Side-chain edits in a minibinder against a Myroides acetyltransferase

The target was a GNAT family acetyltransferase from Myroides: MITIEKKSIQEQPSKTELESYVTFLHTNLEEYGDKKEDIEKALNYALAKDNKPGGFILIAKSETSKILGITVILDTLMEQFIPEHILVYIATDSNQRGKGIGRKLMQEAIQETKGSIALHVEPQNPAKILYEKLGFENKYLEMRLTK

The starting design was an 80-residue minibinder: QPSADKRILLEVRESGEQLRADARQLTPAEYARRLQAIIDRANREADRDIPDKWDARGVLALVLKMYEHRGEQLARERAQ

The two are predicted to dock like this:
Amino acid sequence: MITIEKKSIQEQPSKTELESYVTFLHTNLEEYGDKKEDIEKALNYALAKDNKPGGFILIAKSETSKILGITVILDTLMEQFIPEHILVYIATDSNQRGKGIGRKLMQEAIQETKGSIALHVEPQNPAKILYEKLGFENKYLEMRLTK
Amino acid sequence: QPSADKRILLEVRESGEQLRADARQLTPAEYARRLQAIIDRANREADRDIPDKWDARGVLALVLKMYEHRGEQLARERAQ
């Protein structure tokens, strides 16, 4: 049985739990991931640390409380035609593939939001197929200038 | 105090929604000029106050792109 926990400003993870989320995401996002420091900043945004906008973290766990997958949702503070939420990370344990964990996380994220969810995905990332099956549309290209 | 991320997003929301409210009274060129001013201000403040690569810049970029697409949509409607 897979359970999904939600962490947010209303139910904060412990320091040890937060560290485990960073490690899981860093390990399981592989070539599509970020440095641990950047992952931690995104989790802090989701948890509304330092009065940041907020969001939530979903953690899929086994019956023995092993982390099987994590997704991270950020609030945009927008409404209506602008997506209220952005999904910045989704990762599943590479040893647990084919068990529908990613689908369960995405379905729970959709259920836990009232507005639209946007995400960015590299064209070669196989998760794109899952997003399309769940009803996400590829409407726009992101163009980013990094300084 | 709100974070710089929250402040910048809320400022973009306020000015972007005013631009949307005015949009049908503007030519496409006027819309584009006002939107560019919003974009320039938001990016300047983010460059100053959010120094790290961080997904909040991705959130900001998405928001600004959506206002751009709205202007393109309105221009197409007027051409019909």
């Amino acid at each position: 049985m897979i359970t999904i926990e939600k962490k947010s400003i209303q139910e904060q993870p412990s320091k040890t739990e937060l560290e485990s989320y960073v490690t899981f995401l860093h390990t399981n996002l592989e070539e599509y991931g970020d440095k641990k420091e950047d992952i931690e900043k995104a989790l802090n945004y989701a948890l509304a640390k330092d009065n940041k906008p907020g969001g939530f973290i979903l953690i899929a766990k086994s019956e023995t409380s092993k982390i099987l997958g994590i997704t991270v949702i950020l609030d945009t503070l927008m409404e209506q035609f602008i997506p209220e939420h952005i999904l910045v990370y989704i990762a599943t344990d590479s040893n647990q593939r084919g068990k529908g964990i990613g689908r369960k996380l995405m379905q729970e994220a959709i259920q836990e939001t009232k507005g639209s969810i946007a995400l960015h995905v590299e064209p070669q990332n196989p998760a794109k197929i899952l997003y399309e099956k769940l009803g996400f549309e590829n409407k726009y290209l992101e163009m980013r200038l990094t300084k | 105090q709100p974070s710089a991320d929250k402040r910048i997003l809320l400022e973009v929301r306020e000015s972007g929604e005013q631009l949307r409210a005015d949009a049908r009274q503007l030519t496409p060129a006027e819309y584009a000029r006002r939107l560019q001013a919003i974009i320039d201000r938001a990016n300047r403040e983010a460059d100053r106050d959010i120094p790290d690569k961080w997904d909040a810049r991705g959130v900001l970029a998405l928001v600004l792109k959506m206002y751009e697409h709205r202007g393109e949509q309105l221009a197409r409607e007027r051409a019909q």

The site centred on a largely hydrophobic stretch of the target from Leu74 to Ile86, along with Tyr140, a helix bearing Lys41, Ala42 and Tyr45, and a polar loop containing Asn51 and Lys52. The binder faced it mainly with its N-terminus and its first and third helices. All structures, and all verdicts on whether binding rose, fell or held, were computed rather than measured.

Round 1 put isoleucine in place of Leu9 and valine in place of Trp54. Leu9, in the binder's first helix, had rested on target Leu77 and Met78, while Trp54, in the third, had grazed the target helix around Lys41. Relative to the starting design, the pair made the predicted interaction weaker and was dropped. The variant could not be placed reliably on the target. Both new residues branch at the beta carbon, which helices tend to disfavor, but either could have been responsible.

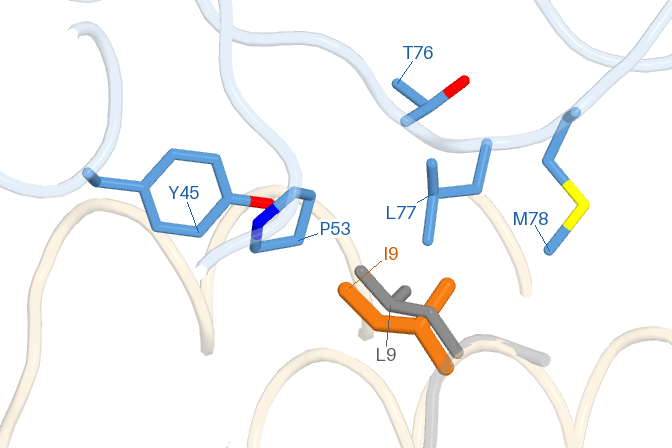
Isoleucine in place of Leu9 near target Leu77 and Met78, with the old side chain gray, the new one orange and target residues blue. Only one of the repeated predictions is pictured each time, with dashes for its possible hydrogen bonds; a bond that most other predictions lack is treated as absent in the text.

Round 2 put phenylalanine in place of Leu62 and glutamate in place of Met66, both in the third helix. Leu62 had touched target Ile86, and Met66 had touched target Ile82, Pro83 and Tyr140. Predicted engagement of the target intensified greatly, and this variant became the running best. Phe62 reached target Pro83 and Ala118 as well as Ile86, while Glu66 kept Ile82 and Pro83. Elsewhere, binder Arg13 gained target Glu79, and binder Tyr67 lost target Phe81. The ring may have filled a hydrophobic patch more completely, though the edits were not tested apart.

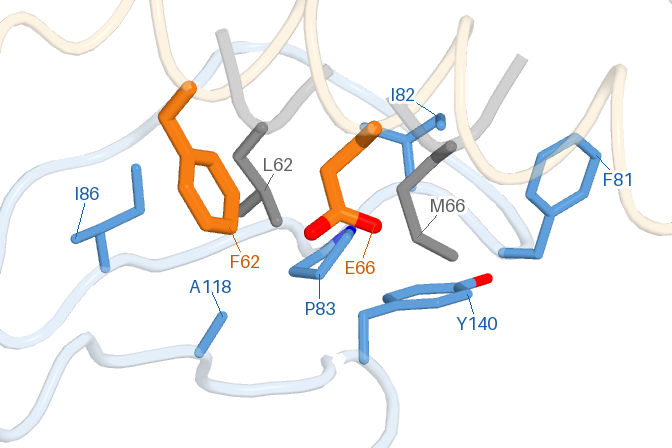
Phenylalanine in place of Leu62 and glutamate in place of Met66, with target Ile82, Pro83, Ile86 and Ala118.

Round 3 put leucine in place of Val59, a third-helix residue nestled among target Tyr45, Leu74, Thr76 and Ile86. With leucine in the binder, predicted affinity fell sharply, so valine stayed. Leu59 retained target Tyr45 and Ile86 but lost Leu74 and Thr76, and new contacts by binder Trp54 and Tyr67 did not compensate. The pocket seemed to suit valine's compact shape.

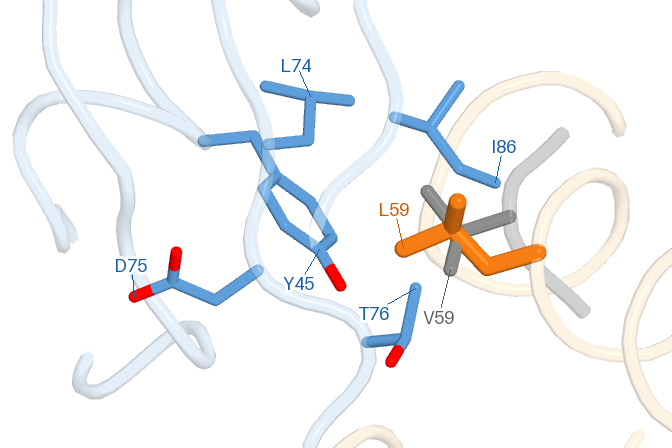
Leucine in place of Val59, among target Tyr45, Leu74, Thr76 and Ile86.

Round 4 tried histidine in place of Val59, in the same pocket. Relative to the running best, the edit made the modelled interaction far weaker and was discarded. No dependable bound arrangement emerged. A larger, polar ring was probably a poor match for these mostly nonpolar surroundings.

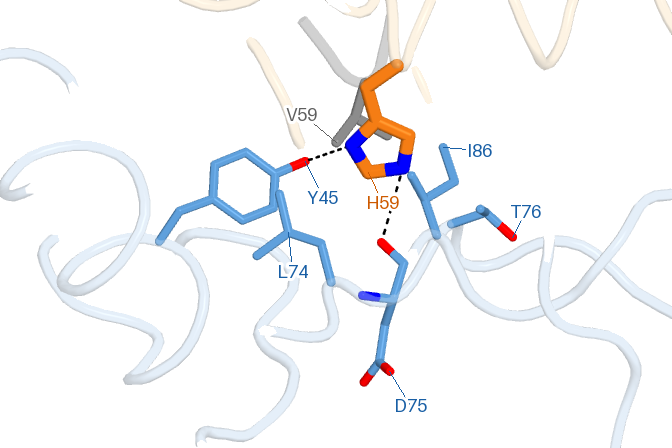
Histidine in place of Val59, among target Tyr45, Leu74, Thr76 and Ile86.

Round 5 combined threonine in place of Pro2 with glutamate in place of His69. Pro2, in the binder's N-terminal loop, had brushed target Asn51, and His69, in the third helix, had lain against target Tyr140. Computed engagement waned severely, and neither edit was kept. The complex was too uncertain to read. Losing a ring against the tyrosine was one plausible cost, and loosening the N-terminus was another.

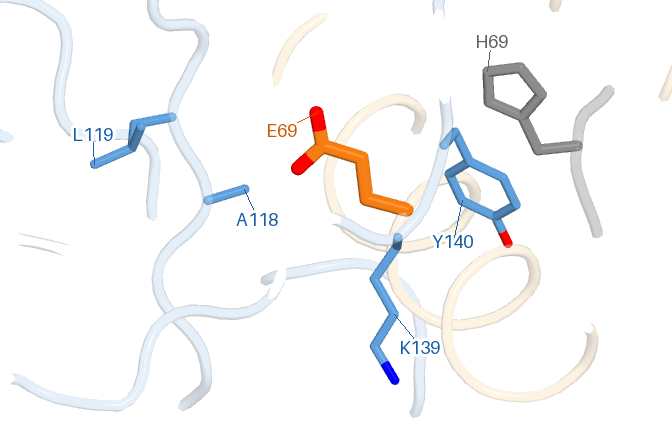
Glutamate in place of His69, overlaid on the earlier complex near target Tyr140.

Round 6 put glutamate in place of Arg57, a third-helix residue with no lasting hold on the target. When glutamate went into the binder, predicted affinity fell steeply, so arginine remained. The variant had no reliable placement, and the contacts did not explain the loss.

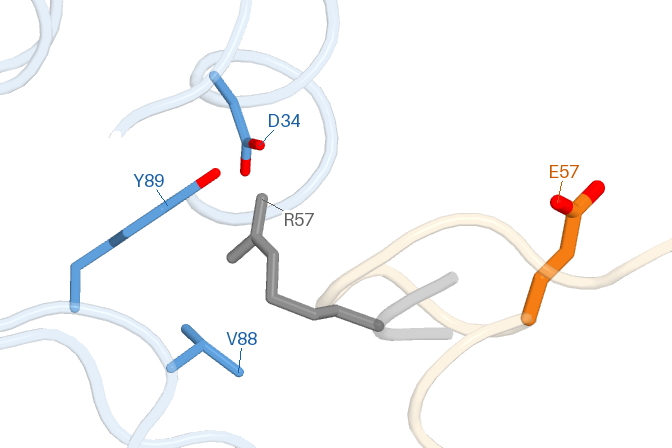
Glutamate in place of Arg57, overlaid on the earlier complex near target Asp34, Val88 and Tyr89.

Round 7 put tyrosine in place of Arg13 and tryptophan in place of Phe62. From the first helix, Arg13 had hydrogen-bonded to the backbone of target Leu77, leaned on Met78 and formed a salt bridge with Glu79. Phe62 had covered target Pro83, Ile86 and Ala118. The pair made the predicted interaction far weaker than the running best's and was set aside. No trustworthy complex resulted. Tyrosine could not supply arginine's charge, and tryptophan may have been too bulky for the patch.

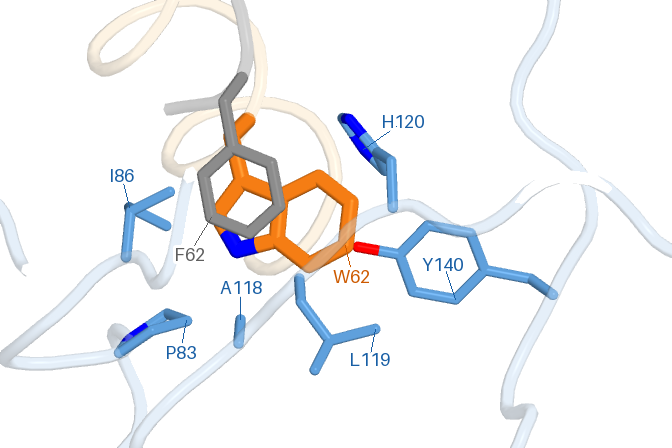
Tryptophan in place of Phe62, with target Pro83, Ile86 and Ala118.

Round 8 put asparagine in place of Pro2 and lysine in place of Asp5. Pro2 had skimmed target Asn51, while Asp5, early in the first helix, had formed a salt bridge with target Lys52 and touched Pro53. Modelled engagement waned greatly, leaving the running best unchanged. The binder's position was unresolved. Lysine might have repelled target Lys52, although this was also the second poor result to involve removing Pro2.

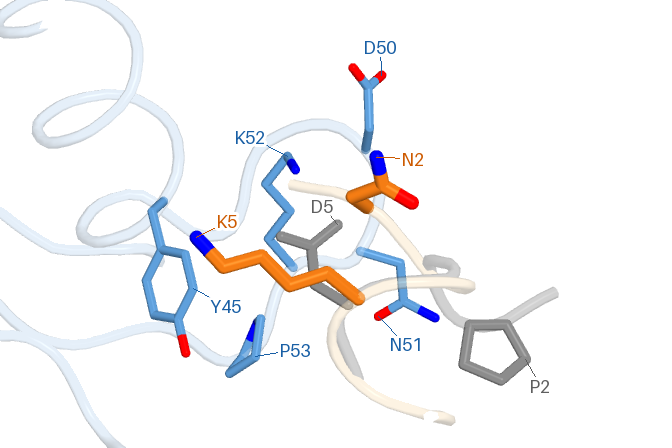
Asparagine in place of Pro2 and lysine in place of Asp5, overlaid on the earlier complex near target Asn51, Lys52 and Pro53.

Round 9 tried phenylalanine in place of Arg57, which lacked a consistent target partner. With this ring in the binder, expected affinity fell heavily, and the edit was rejected. Again there was no credible complex and no explanation in the contacts. Since both acidic and aromatic replacements fared badly, arginine may have supported the binder's fold or contributed useful positive charge.

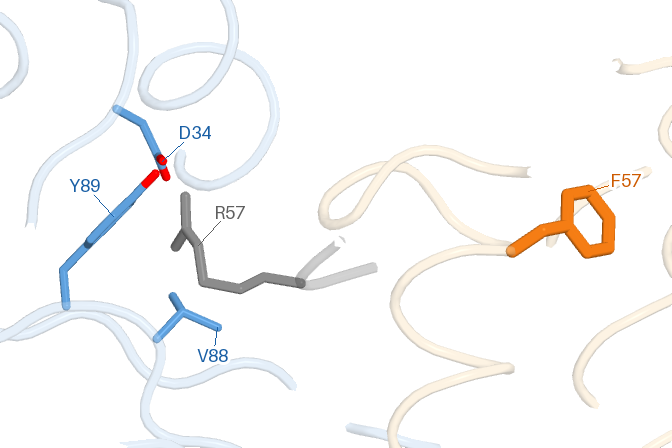
Phenylalanine in place of Arg57, overlaid on the earlier complex near target Asp34, Val88 and Tyr89.

Round 10 put valine in place of Phe62 and aspartate in place of Glu66. Between them, the old residues had covered target Ile82, Pro83, Ile86 and Ala118. The pair made the predicted interaction neither clearly stronger nor weaker, and the running best stood. Val62 touched target Ile86 and His120, and Asp66 touched target Pro83. Binder Val12 gained target Met78, and binder Trp54 gained target Ala42, perhaps offsetting the shorter side chains. An aromatic ring at position 62 was apparently not essential.

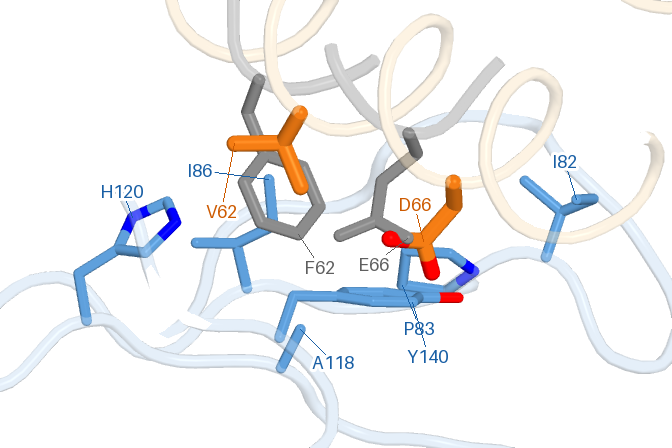
Valine in place of Phe62 and aspartate in place of Glu66, with target Pro83, Ile86 and His120.

Round 11 put aspartate in place of Arg13 and arginine in place of Phe62. Arg13 had held the target loop from Leu77 to Glu79, and Phe62 had occupied the patch around target Ile86. Predicted engagement waned drastically, and both edits were dropped. With no convincing complex, the reasons could only be inferred: aspartate would face the like charge of target Glu79, and arginine would bring charge onto a nonpolar surface.

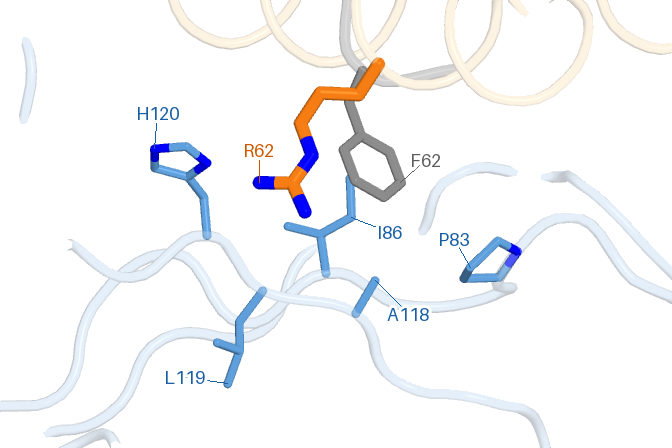
Arginine in place of Phe62, overlaid on the earlier complex near target Pro83, Ile86 and Ala118.

Round 12 put aspartate in place of Lys53 and proline in place of Asp55, where a binder loop entered the third helix. Neither old residue had a stable target contact in the running best, although Lys53 had paired with target Asp34 in the starting design. With these edits in the binder, predicted affinity rose greatly, giving a new running best. Asp53 formed a salt bridge with target Lys52, and Pro55 settled against target Lys41, Ala42 and Tyr45. Proline is well tolerated in a helix's first turn and may have added rigidity as well as nonpolar surface. Either edit, or both, could have produced the gain.

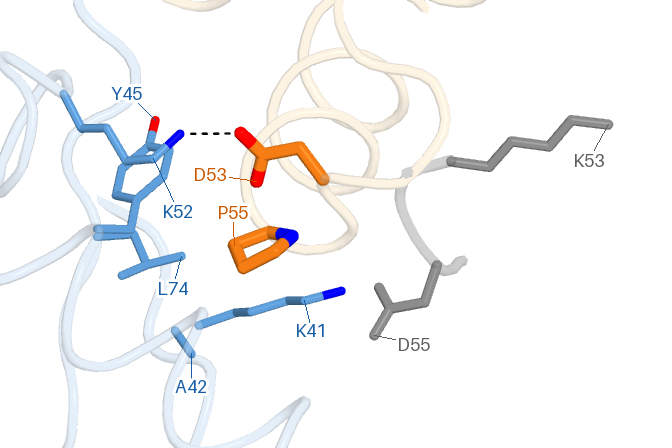
Aspartate in place of Lys53 and proline in place of Asp55, with the old binder overlaid, near target Lys41, Ala42, Tyr45 and Lys52.

Round 13 put methionine in place of Val59 and phenylalanine in place of Tyr67. Val59 had filled its pocket beside target Tyr45, and Tyr67, further along the third helix, had touched target Ile82. Relative to the running best, the pair made the computed interaction far weaker and was not retained. Met59 kept all of valine's partners, and Phe67 added target Phe81. Among other shifts, however, binder Asp52 lost a backbone hydrogen bond to target Lys41, and binder Phe62 lost target Thr76. The longer methionine may have nudged the helix out of position, though loss of the tyrosine hydroxyl could also have mattered.

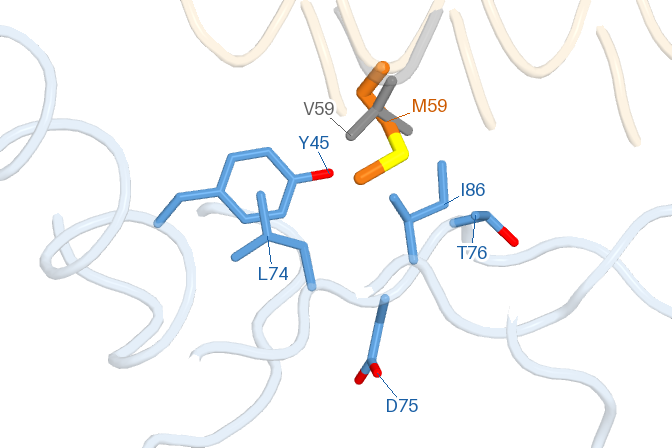
Methionine in place of Val59, among target Tyr45, Leu74, Thr76 and Ile86.

Round 14 put asparagine in place of Gln1, which had made a backbone hydrogen bond to target Asn51. Predicted engagement persisted essentially unchanged, and glutamine stayed. Asn1 made the same bond, as might be expected of a contact that relied on the main chain.

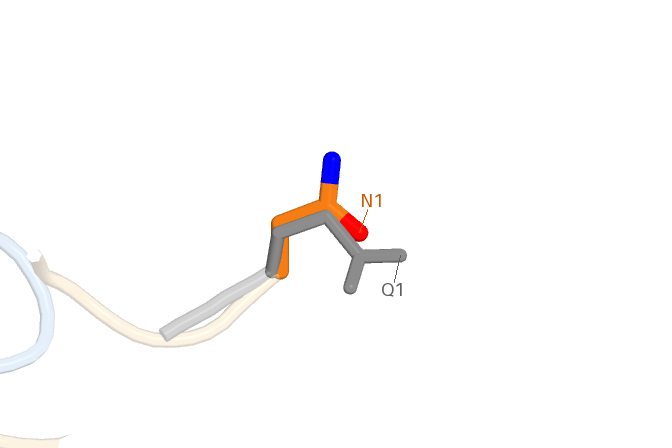
Asparagine in place of the binder's Gln1.

Round 15 put leucine in place of Arg13 and tryptophan in place of Val59. Arg13 had made polar links to target Leu77 and Glu79, and Val59 had sat among target Tyr45, Leu74, Thr76 and Ile86. When both went into the binder, modelled affinity fell sharply, and neither was carried forward. The variant's placement was doubtful. Leucine could not reproduce those polar links, and tryptophan probably overfilled the pocket.

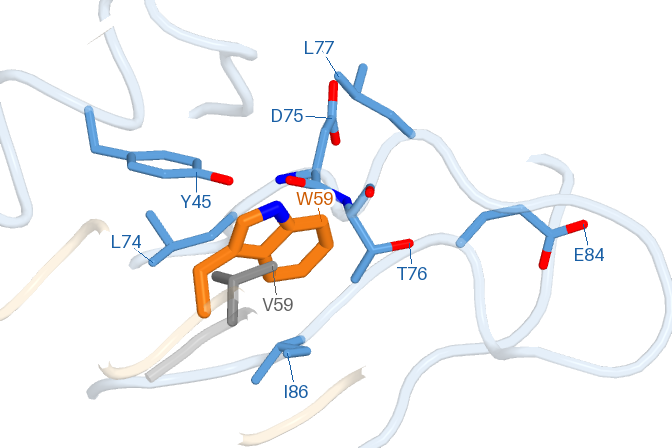
Tryptophan in place of Val59, overlaid on the earlier complex among target Tyr45, Leu74, Thr76 and Ile86.

Round 16 put serine in place of Asp5, which had paired with target Lys52 and touched Pro53. The edit made the predicted interaction stronger, and the variant became the running best. Ser5 only grazed those residues, but binder Ser3 gained a backbone-to-backbone hydrogen bond with target Asn51 and contact with Lys52, while binder Ala56 reached target Tyr45. A small neutral residue may have let the N-terminus settle closer, which the long, charged lysine of round 8 would be unlikely to allow. The old salt bridge was perhaps dispensable because binder Asp53 also paired with target Lys52.

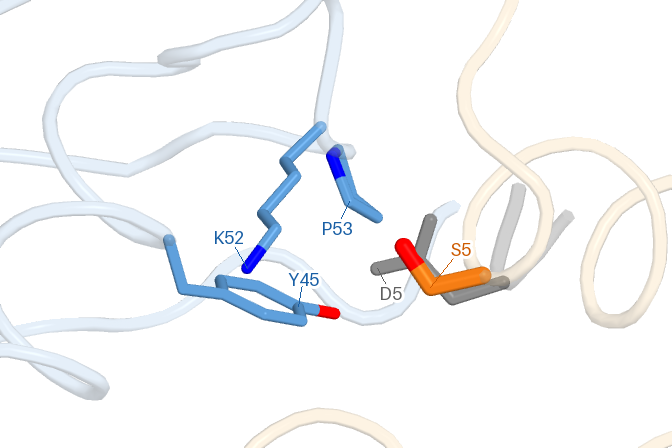
Serine in place of Asp5, with target Tyr45, Lys52 and Pro53.

Round 17 put alanine in place of Arg70, which had leaned on target Phe81 from the third helix. Computed engagement persisted at about the same level, and arginine was kept. Ala70 still touched target Phe81, suggesting that the long, charged side chain added little.

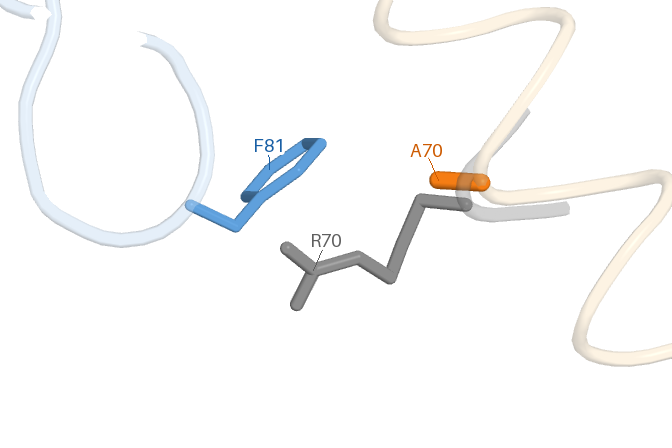
Alanine in place of Arg70, beside target Phe81.

The best design overall came from round 16 and was predicted to bind far better than the start. It carried Ser5, Asp53, Pro55, Phe62 and Glu66, and its interface was modelled with confidence.

Its sequence was: QPSASKRILLEVRESGEQLRADARQLTPAEYARRLQAIIDRANREADRDIPDDWPARGVLAFVLKEYEHRGEQLARERAQ

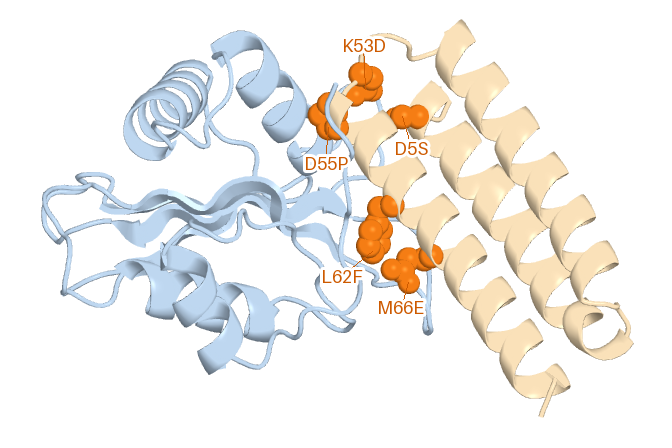
The whole final complex, with the target pale blue, the binder pale orange and side chains that differ from the start as orange spheres.

Against this target, the predictions favored a closely fitted hydrophobic centre on the binder's third helix. Position 59 did best with compact valine against target Tyr45, Leu74, Thr76 and Ile86, and every variant with something larger there fared far worse. Phe62 with Glu66 suited the surface around target Pro83, and valine with aspartate did about as well, pointing to a nonpolar residue at 62 alongside an acidic one at 66. On the first helix, the favored design kept Leu9 against target Leu77 and Met78, and Arg13 for its backbone hydrogen bond to target Leu77 and salt bridge with Glu79.

Around that centre, the predictions favored Asp53 facing target Lys52 together with Pro55 against the target helix, plus a small, neutral serine at position 5. Binder positions 1 and 70 tolerated the edits tried. The predictions argued against replacing Arg57, despite its lack of a steady partner. They also cautioned against tryptophan or arginine at 62, lysine at 5, and replacing Pro2, Leu9, Arg13, Trp54 or His69, although those warnings rested only on paired edits.